# Fitting a minibinder to a HEAT repeat protein

Exposed aromatic rings offer a binder greasy surface to bury, but charged groups beside them need partners or water. The helical site on this target, a HEAT repeat domain-containing protein, presented both to an 82-residue minibinder.

Target sequence: MGIDEVGADTDGLFVGALDEIGREDDGPVPCLVALHGRPTRHVFERAASLLGHEEPEQRELGARVLRELGAHDEEGRRPFTAETVEVVLAEIPSEPDAWVLGWLISVLGYHNARETLDLVLGHQAHAAQPVRFAVAAALPCLADPERAQDRVVEALLRLAEDGDDSVRWYALYALFHEAAGVTGERKAAWATALVGRGDARRRAQLHHLGTTFGDGADSGLREALGRERGV

Starting binder: MDKEKVKEAMEILKDVLEVAESGNATLEDMEDAILIFFILAGYLQSKGGLTKEEAKELEEIHKRLQKRNRERLMEKGFEPIN

In silico complex, binder last:
């Protein structure tokens, strides 16, 4: 009694979680959440083994279980953080599926694996959008908690000019709302520079607003905001 | 700088927040909201003359914008961690 029945119950949760993450909707994932609340050696080892599975959906499941397996302790670590970081780092170089790779990078962020910063930065120019998005999302958690390093700020500034709107938006969110130790004066300077560059045609009105409002061009600012509501 | 421009900047920030909190804000709307907020907040803070009420209102707009952006992130399956 005991271990075999716990393992069978756990097997059912893995089957259910696979089904949940495979749906086309963004519905609830109660089996996955249940796995997150069971930070046992068995759950860890099962999820870690999935990272080597031939099917990308199974590799995704492994990453998604590992990402939130157990609550953070007082130092911000989860029960299996050291081992999770090890197995994720072993899989990243050979992972062929960009969606799975994005989830693996997300695991590093959710485990505050600051030692992986340079590896994650190495993916910032990946051809696939899910990877670039995951990099932008992980960087604030991998940065120095007192003051984000210059190489983190520089990466997020480049991602804020990405061709993909989700990557741009999240890089802006990460830089302006999540990165530690950045003054409002620096943020204002970056915001001004970004509206003057990047997807320039789309942002020409915002550049005009940012530049001329500080010098008193009130009517242009109101007109631009009115048009934004119309679109 | 004059009080009229401060009032107009605050009105623009409230309009930006209304768009960002709407049910049909695009990702471009959210990008613009971040950029406009920090440009205008930089202007307002550089003048050194905000009343306590204005500074509190600016901080409330900031917090609501951050909350709205976090809500949009959860739709993508990658959550902010900080």
């Amino acid at each position: 009694m005991g271990i075999d029945e716990v393992g069978a119950d756990t097997d059912g949760l893995f089957v259910g979680a696979l089904d949940e993450i495979g749906r086309e909707d963004d519905g609830p994932v109660p089996c996955l959440v249940a796995l997150h609340g069971r930070p046992t050696r068995h759950v860890f080892e099962r999820a870690a083994s999935l990272l080597g599975h031939e099917e990308p959906e199974q590799r995704e499941l492994g990453a998604r279980v590992l990402r939130e397996l157990g609550a953070h302790d007082e130092e911000g670590r989860r029960p299996f953080t050291a081992e999770t970081v090890e197995v994720v780092l072993a899989e990243i170089p050979s992972e062929p599926d960009a969606w799975v790779l994005g989830w693996l990078i997300s695991v590093l962020g959710y485990h505050n694996a600051r030692e992986t910063l340079d590896l994650v930065l190495g993916h910032q120019a990946h051809a696939a959008q899910p990877v670039r998005f995951a990099v932008a999302a992980a960087l604030p958690c991998l940065a120095d908690p007192e003051r984000a390093q210059d190489r983190v700020v520089e990466a997020l500034l480049r991602l804020a000019e990405d061709g993909d709107d989700s990557v741009r938006w999240y890089a802006l969110y990460a830089l302006f709302h999540e990165a530690a130790g950045v003054t409002g004066e620096r943020k204002a300077a970056w915001a001004t520079a970004l509206v003057g560059r990047g997807d320039a045609r789309r942002r020409a009105q915002l550049h005009h607003l940012g530049t001329t409002f500080g010098d008193g061009a009130d009517s242009g600012l109101r007109e631009a905001l009115g048009r934004e509501r119309g679109v | 700088m004059d009080k009229e421009k401060v009032k107009e900047a605050m009105e623009i920030l409230k309009d930006v927040l209304e768009v960002a909190e709407s049910g049909n804000a695009t990702l471009e709307d959210m990008e613009d909201a971040i950029l406009i907020f920090f440009i205008l907040a930089g202007y307002l803070q550089s003048k050194g003359g905000l009343t306590k009420e204005e500074a509190k209102e600016l901080e409330e707009i900031h917090k609501r914008l951050q909350k709205r952006n976090r809500e949009r992130l959860m739709e993508k399956g990658f959550e902010p961690i900080n």

All structures and outcomes here were computed, not measured. Each design was built on the best one so far, called the reference, and compared with it.

## N69→F

Binder N69, in helix 3, hydrogen-bonded to target W169 and touched Y173. After N69→F, the binder showed a loss in predicted affinity. The ring reached target L172, Y173 and F176, but the pose shifted, suggesting that added bulk was a poor trade for the hydrogen bond.

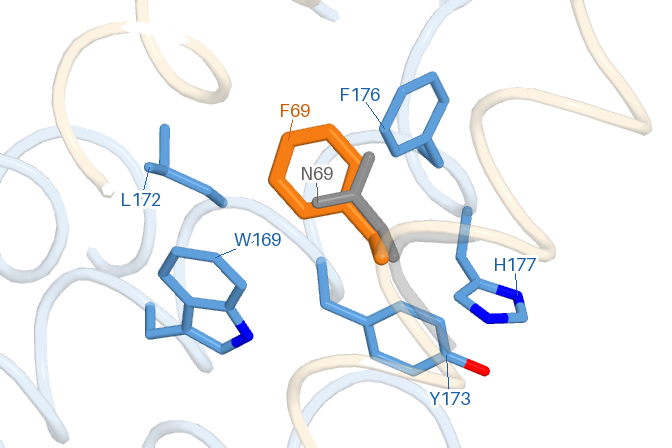
N69→F near target W169, Y173 and F176, with the old side chain gray, the new one orange and the target blue. Throughout, dashed lines are the polar contacts of just the one model drawn; a bond that most other predictions lack is treated as absent in the text.

## E8→S, N69→L and L73→F

Binder E8, in helix 1, touched target F213, while N69 and L73 shared W169. With these edits in place, predicted binding fell sharply. No reliable pose emerged, leaving the cause unclear.

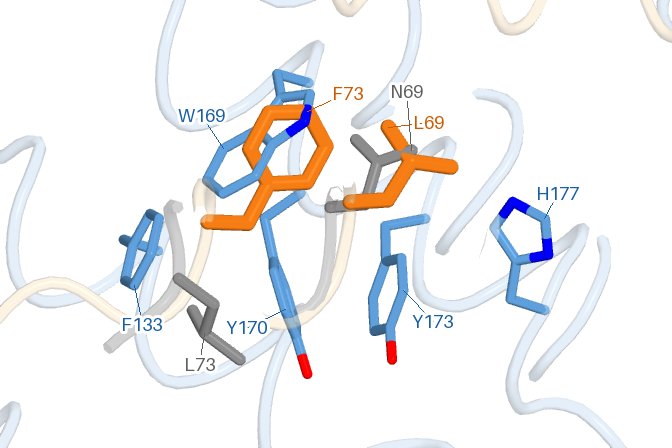
L73→F and N69→L, overlaid on the earlier pose, near target W169, Y170 and Y173.

## E79→D

In the binder's tail loop, E79 made a backbone hydrogen bond to target Y110 and sat near the like-charged E68. The E79→D variant was expected to stay level with the reference and was not kept. Aspartate retained the bond and escaped E68, so that repulsion probably mattered little.

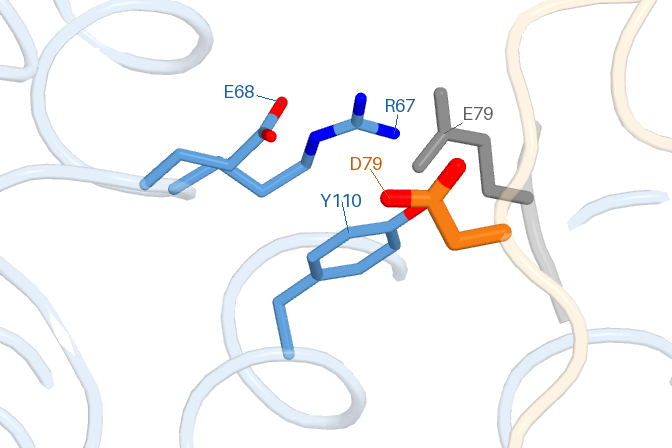
E79→D beside target R67, E68 and Y110.

## D15→P

Binder D15, in helix 1, had no consistent target partner. Once D15→P was introduced, the modelled interaction weakened. Proline found no partner either, but lacking a backbone NH, it may have disturbed the helix.

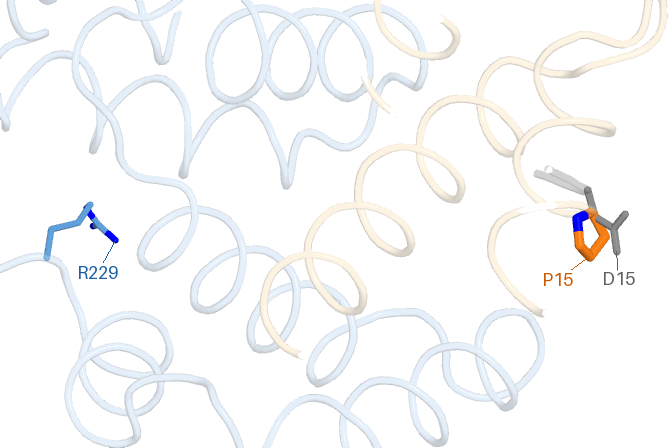
D15→P with target R229.

## K5→Q, Q66→M and I81→L

Binder K5 touched target F213, Q66 hydrogen-bonded to the H177 backbone, and I81 met G109, Y110 and C141. Here the edits lowered predicted binding. M66 could not keep the hydrogen bond, and helix 2 lost contacts with target L172 and Y173, though no single edit could be blamed.

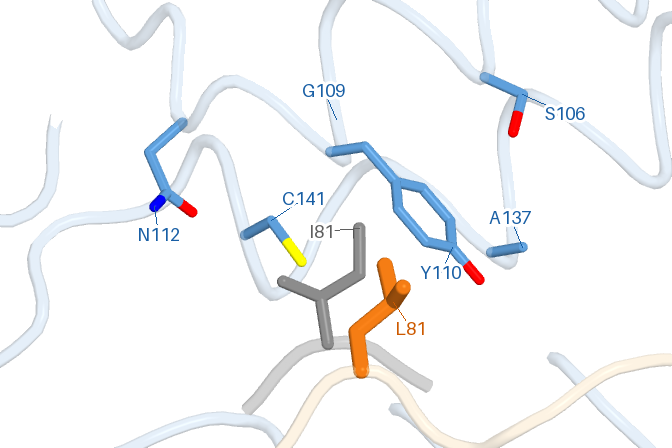
I81→L near target G109, Y110 and C141.

## L40→H, F78→I and I81→N

Binder L40, in helix 2, lay against target F213. In the tail, F78 touched W103 and F133, and I81 reached Y110 and C141. After these edits, predicted affinity dropped. The pose moved and none of the replacements held a steady contact, perhaps because two had turned greasy positions polar.

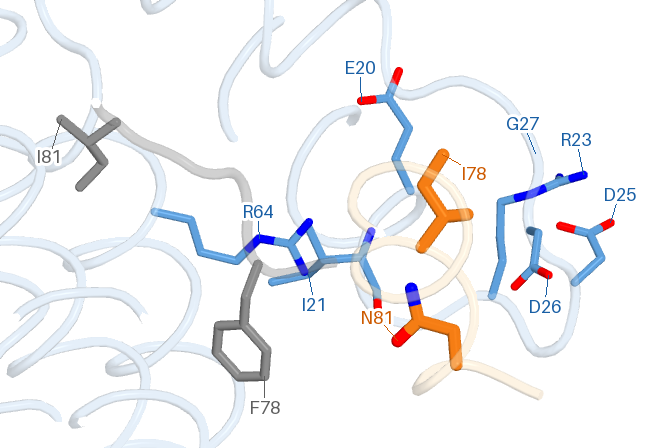
I81→N and F78→I, with the old binder overlaid on the new pose, near target E20, I21 and R64.

## Y43→E, L73→M and K76→M

Binder Y43 touched target F213, L73 met W169 and Y170, and K76 lay on W169 while hydrogen-bonding to S166. With these edits in place, predicted binding rose, making this the new reference. E43 had no steady contact, M73 added target Y173, and M76 stayed on W169. Flexible, nonpolar methionines plausibly suited these rings, although the edits were never separated.

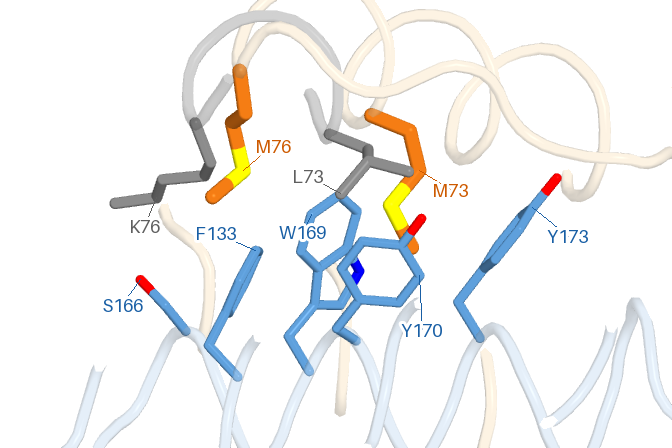
L73→M and K76→M against target W169, Y170 and Y173.

## I34→F and N82→S

Binder I34, in helix 2, sat against target L172 and F176, and the terminal N82 touched E178. This variant was expected to bind far more weakly than the reference. It gave no trustworthy pose. A rigid ring may have crowded position 34, but N82→S could also have contributed.

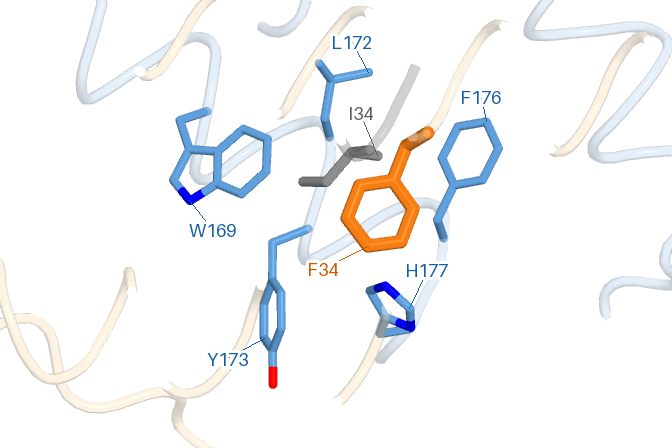
I34→F among target W169, L172 and F176.

## F78→Q

Binder F78 now touched only target F133. Once F78→Q was introduced, the modelled interaction was essentially unchanged, and the reference stood. Glutamine also reached F133, so a ring seemed unnecessary.

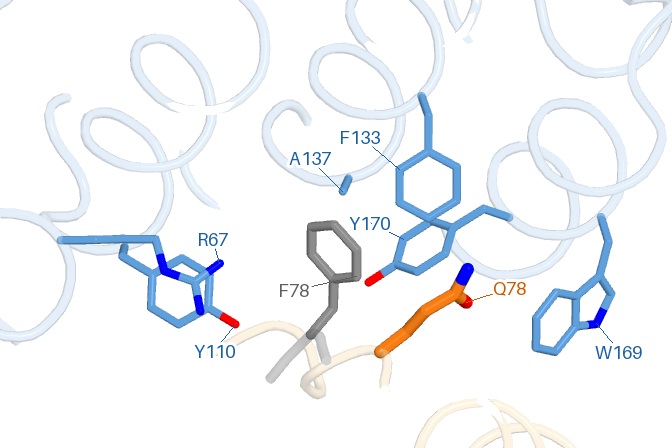
F78→Q near target F133 and Y170.

## L27→R, N69→V and M73→A

Binder L27, in helix 2, touched target D165, S166 and W169, while N69 and M73 both engaged W169 and Y173. Here the edits lowered predicted binding greatly. R27 gained a backbone hydrogen bond with W169, but V69 lost its bond, A73 only grazed the rings, and the pose shifted. Thinner packing around the tryptophan was a likely contributor.

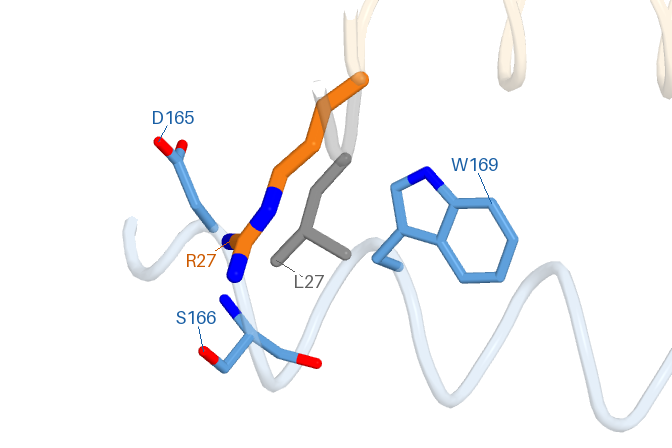
L27→R beside target D165, S166 and W169.

## K5→N, A9→L and L44→A

Binder K5 and A9 touched target F213, and K5 also hydrogen-bonded to the T212 backbone. L44 had no steady partner. After these edits, the binder lost predicted affinity. N5 gave up the bond, L9 merely brushed F213, and binder L40 left that ring, suggesting this edge had loosened.

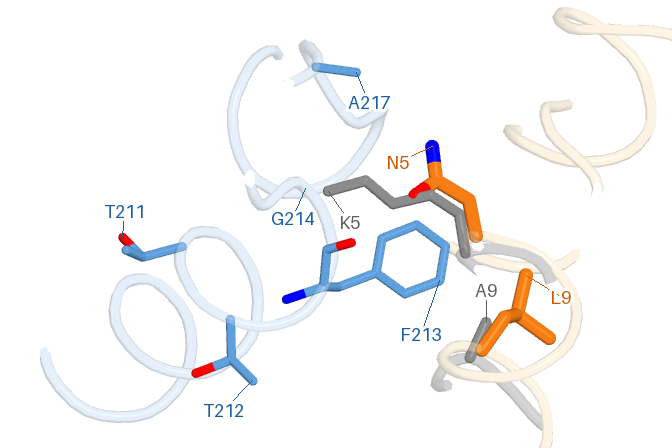
K5→N and A9→L near target T212 and F213.

## D32→A and F78→L

Binder D32, in helix 2, formed salt bridges with target R201 and R202, while F78 touched F133. With both edits in place, predicted binding stayed level, and neither was kept. A32 met target L206, L78 added Y170, and binder E28 paired with target R168, possibly offsetting the lost bridges.

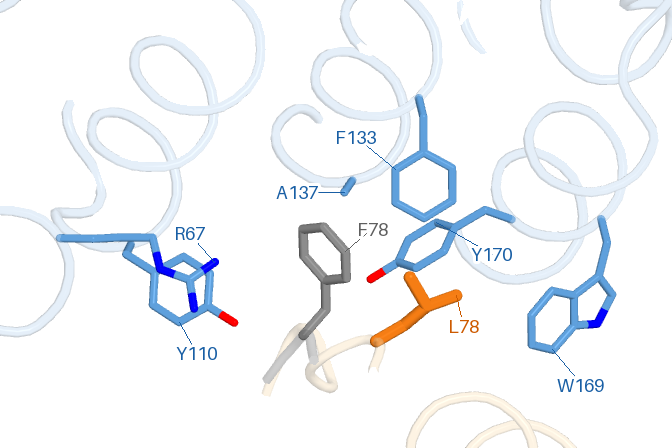
F78→L near target F133 and Y170.

## E31→Q

Binder E31, in helix 2, bridged target R168 and R202 and lay against W169 and L172. The E31→Q variant was expected to bind less well than the reference. Glutamine hydrogen-bonded to R202 and the D165 backbone but lost both salt bridges. Since its size hardly changed, the missing charge was the likely cause.

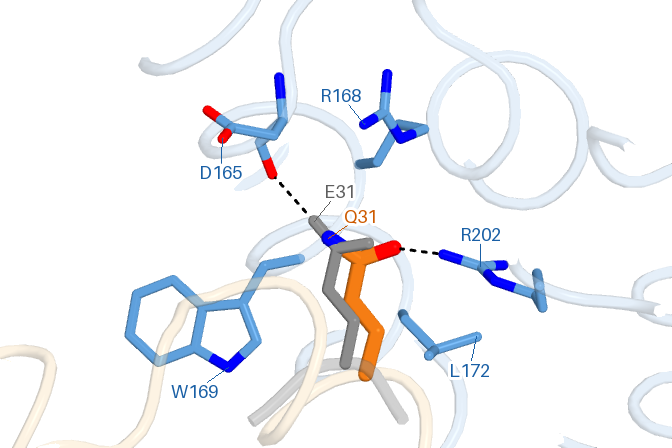
E31→Q near target D165, R168 and R202.

## F78→L and I81→L

Binder F78 touched target F133, and I81 now only skimmed C141. Once both leucines were introduced, the modelled interaction strengthened, and they entered the reference. L78 reached target F133, S166 and Y170, while L81 met Y110 and C141 and made a backbone hydrogen bond with Y170. The tail apparently sat more snugly. Each edit had appeared before in a design that brought no gain, so context probably mattered.

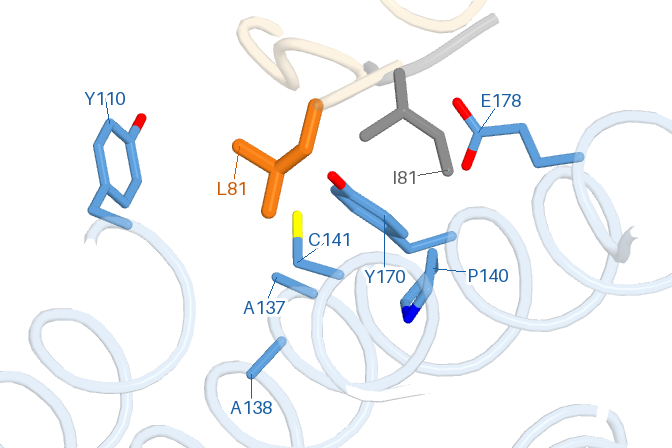
I81→L near target Y110, C141 and Y170.

## I34→M

Binder I34 now lay between target W169 and F176. Here I34→M raised predicted binding and was kept. Methionine held both contacts and added L172, probably because its unbranched chain could bend into spaces that stiffer side chains could not.

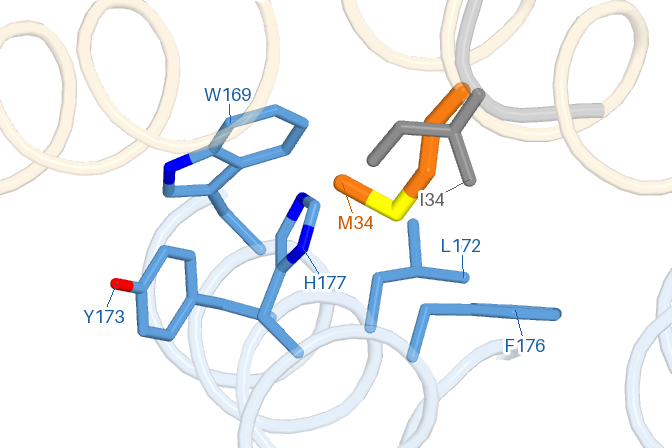
I34→M among target W169, L172 and F176.

## What this target wants

The last design was the best overall, with far stronger predicted binding than the start. It carried I34→M, Y43→E, L73→M, K76→M, F78→L and I81→L.

Final binder: MDKEKVKEAMEILKDVLEVAESGNATLEDMEDAMLIFFILAGELQSKGGLTKEEAKELEEIHKRLQKRNRERMMEMGLEPLN

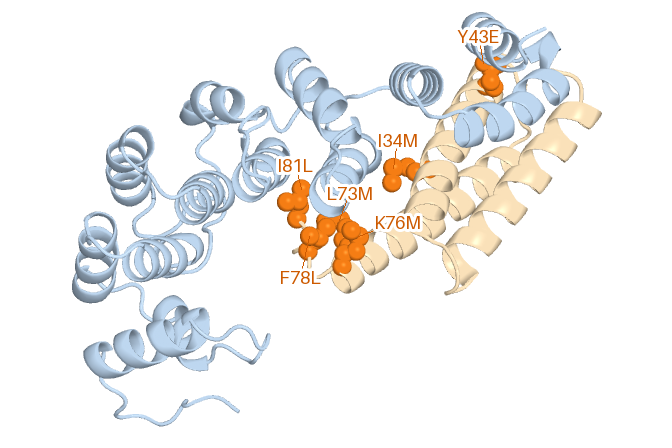
The final complex, with the target pale blue, the binder pale orange and the changed side chains as orange spheres.

The predictions favored flexible, nonpolar side chains around target W169 and the neighboring L172, Y173 and F176: methionine at binder position 34 and, less certainly, at 73 and 76. They also favored an acid at 31, facing target R168 and R202, and the small, polar asparagine at 69. Binder L35, F38 and I39, never edited, extended the hydrophobic contact, while K5, A9 and L40 covered target F213. In the tail, paired leucines at 78 and 81 were preferred, though 78 tolerated glutamine and 79 accepted either acid.

The predictions argued against neutralizing binder E31, putting proline in helix 1, or placing a greasy residue at 69. Rings at 34 or 73, and alanine at 73, also looked risky, though each was tried only alongside other edits.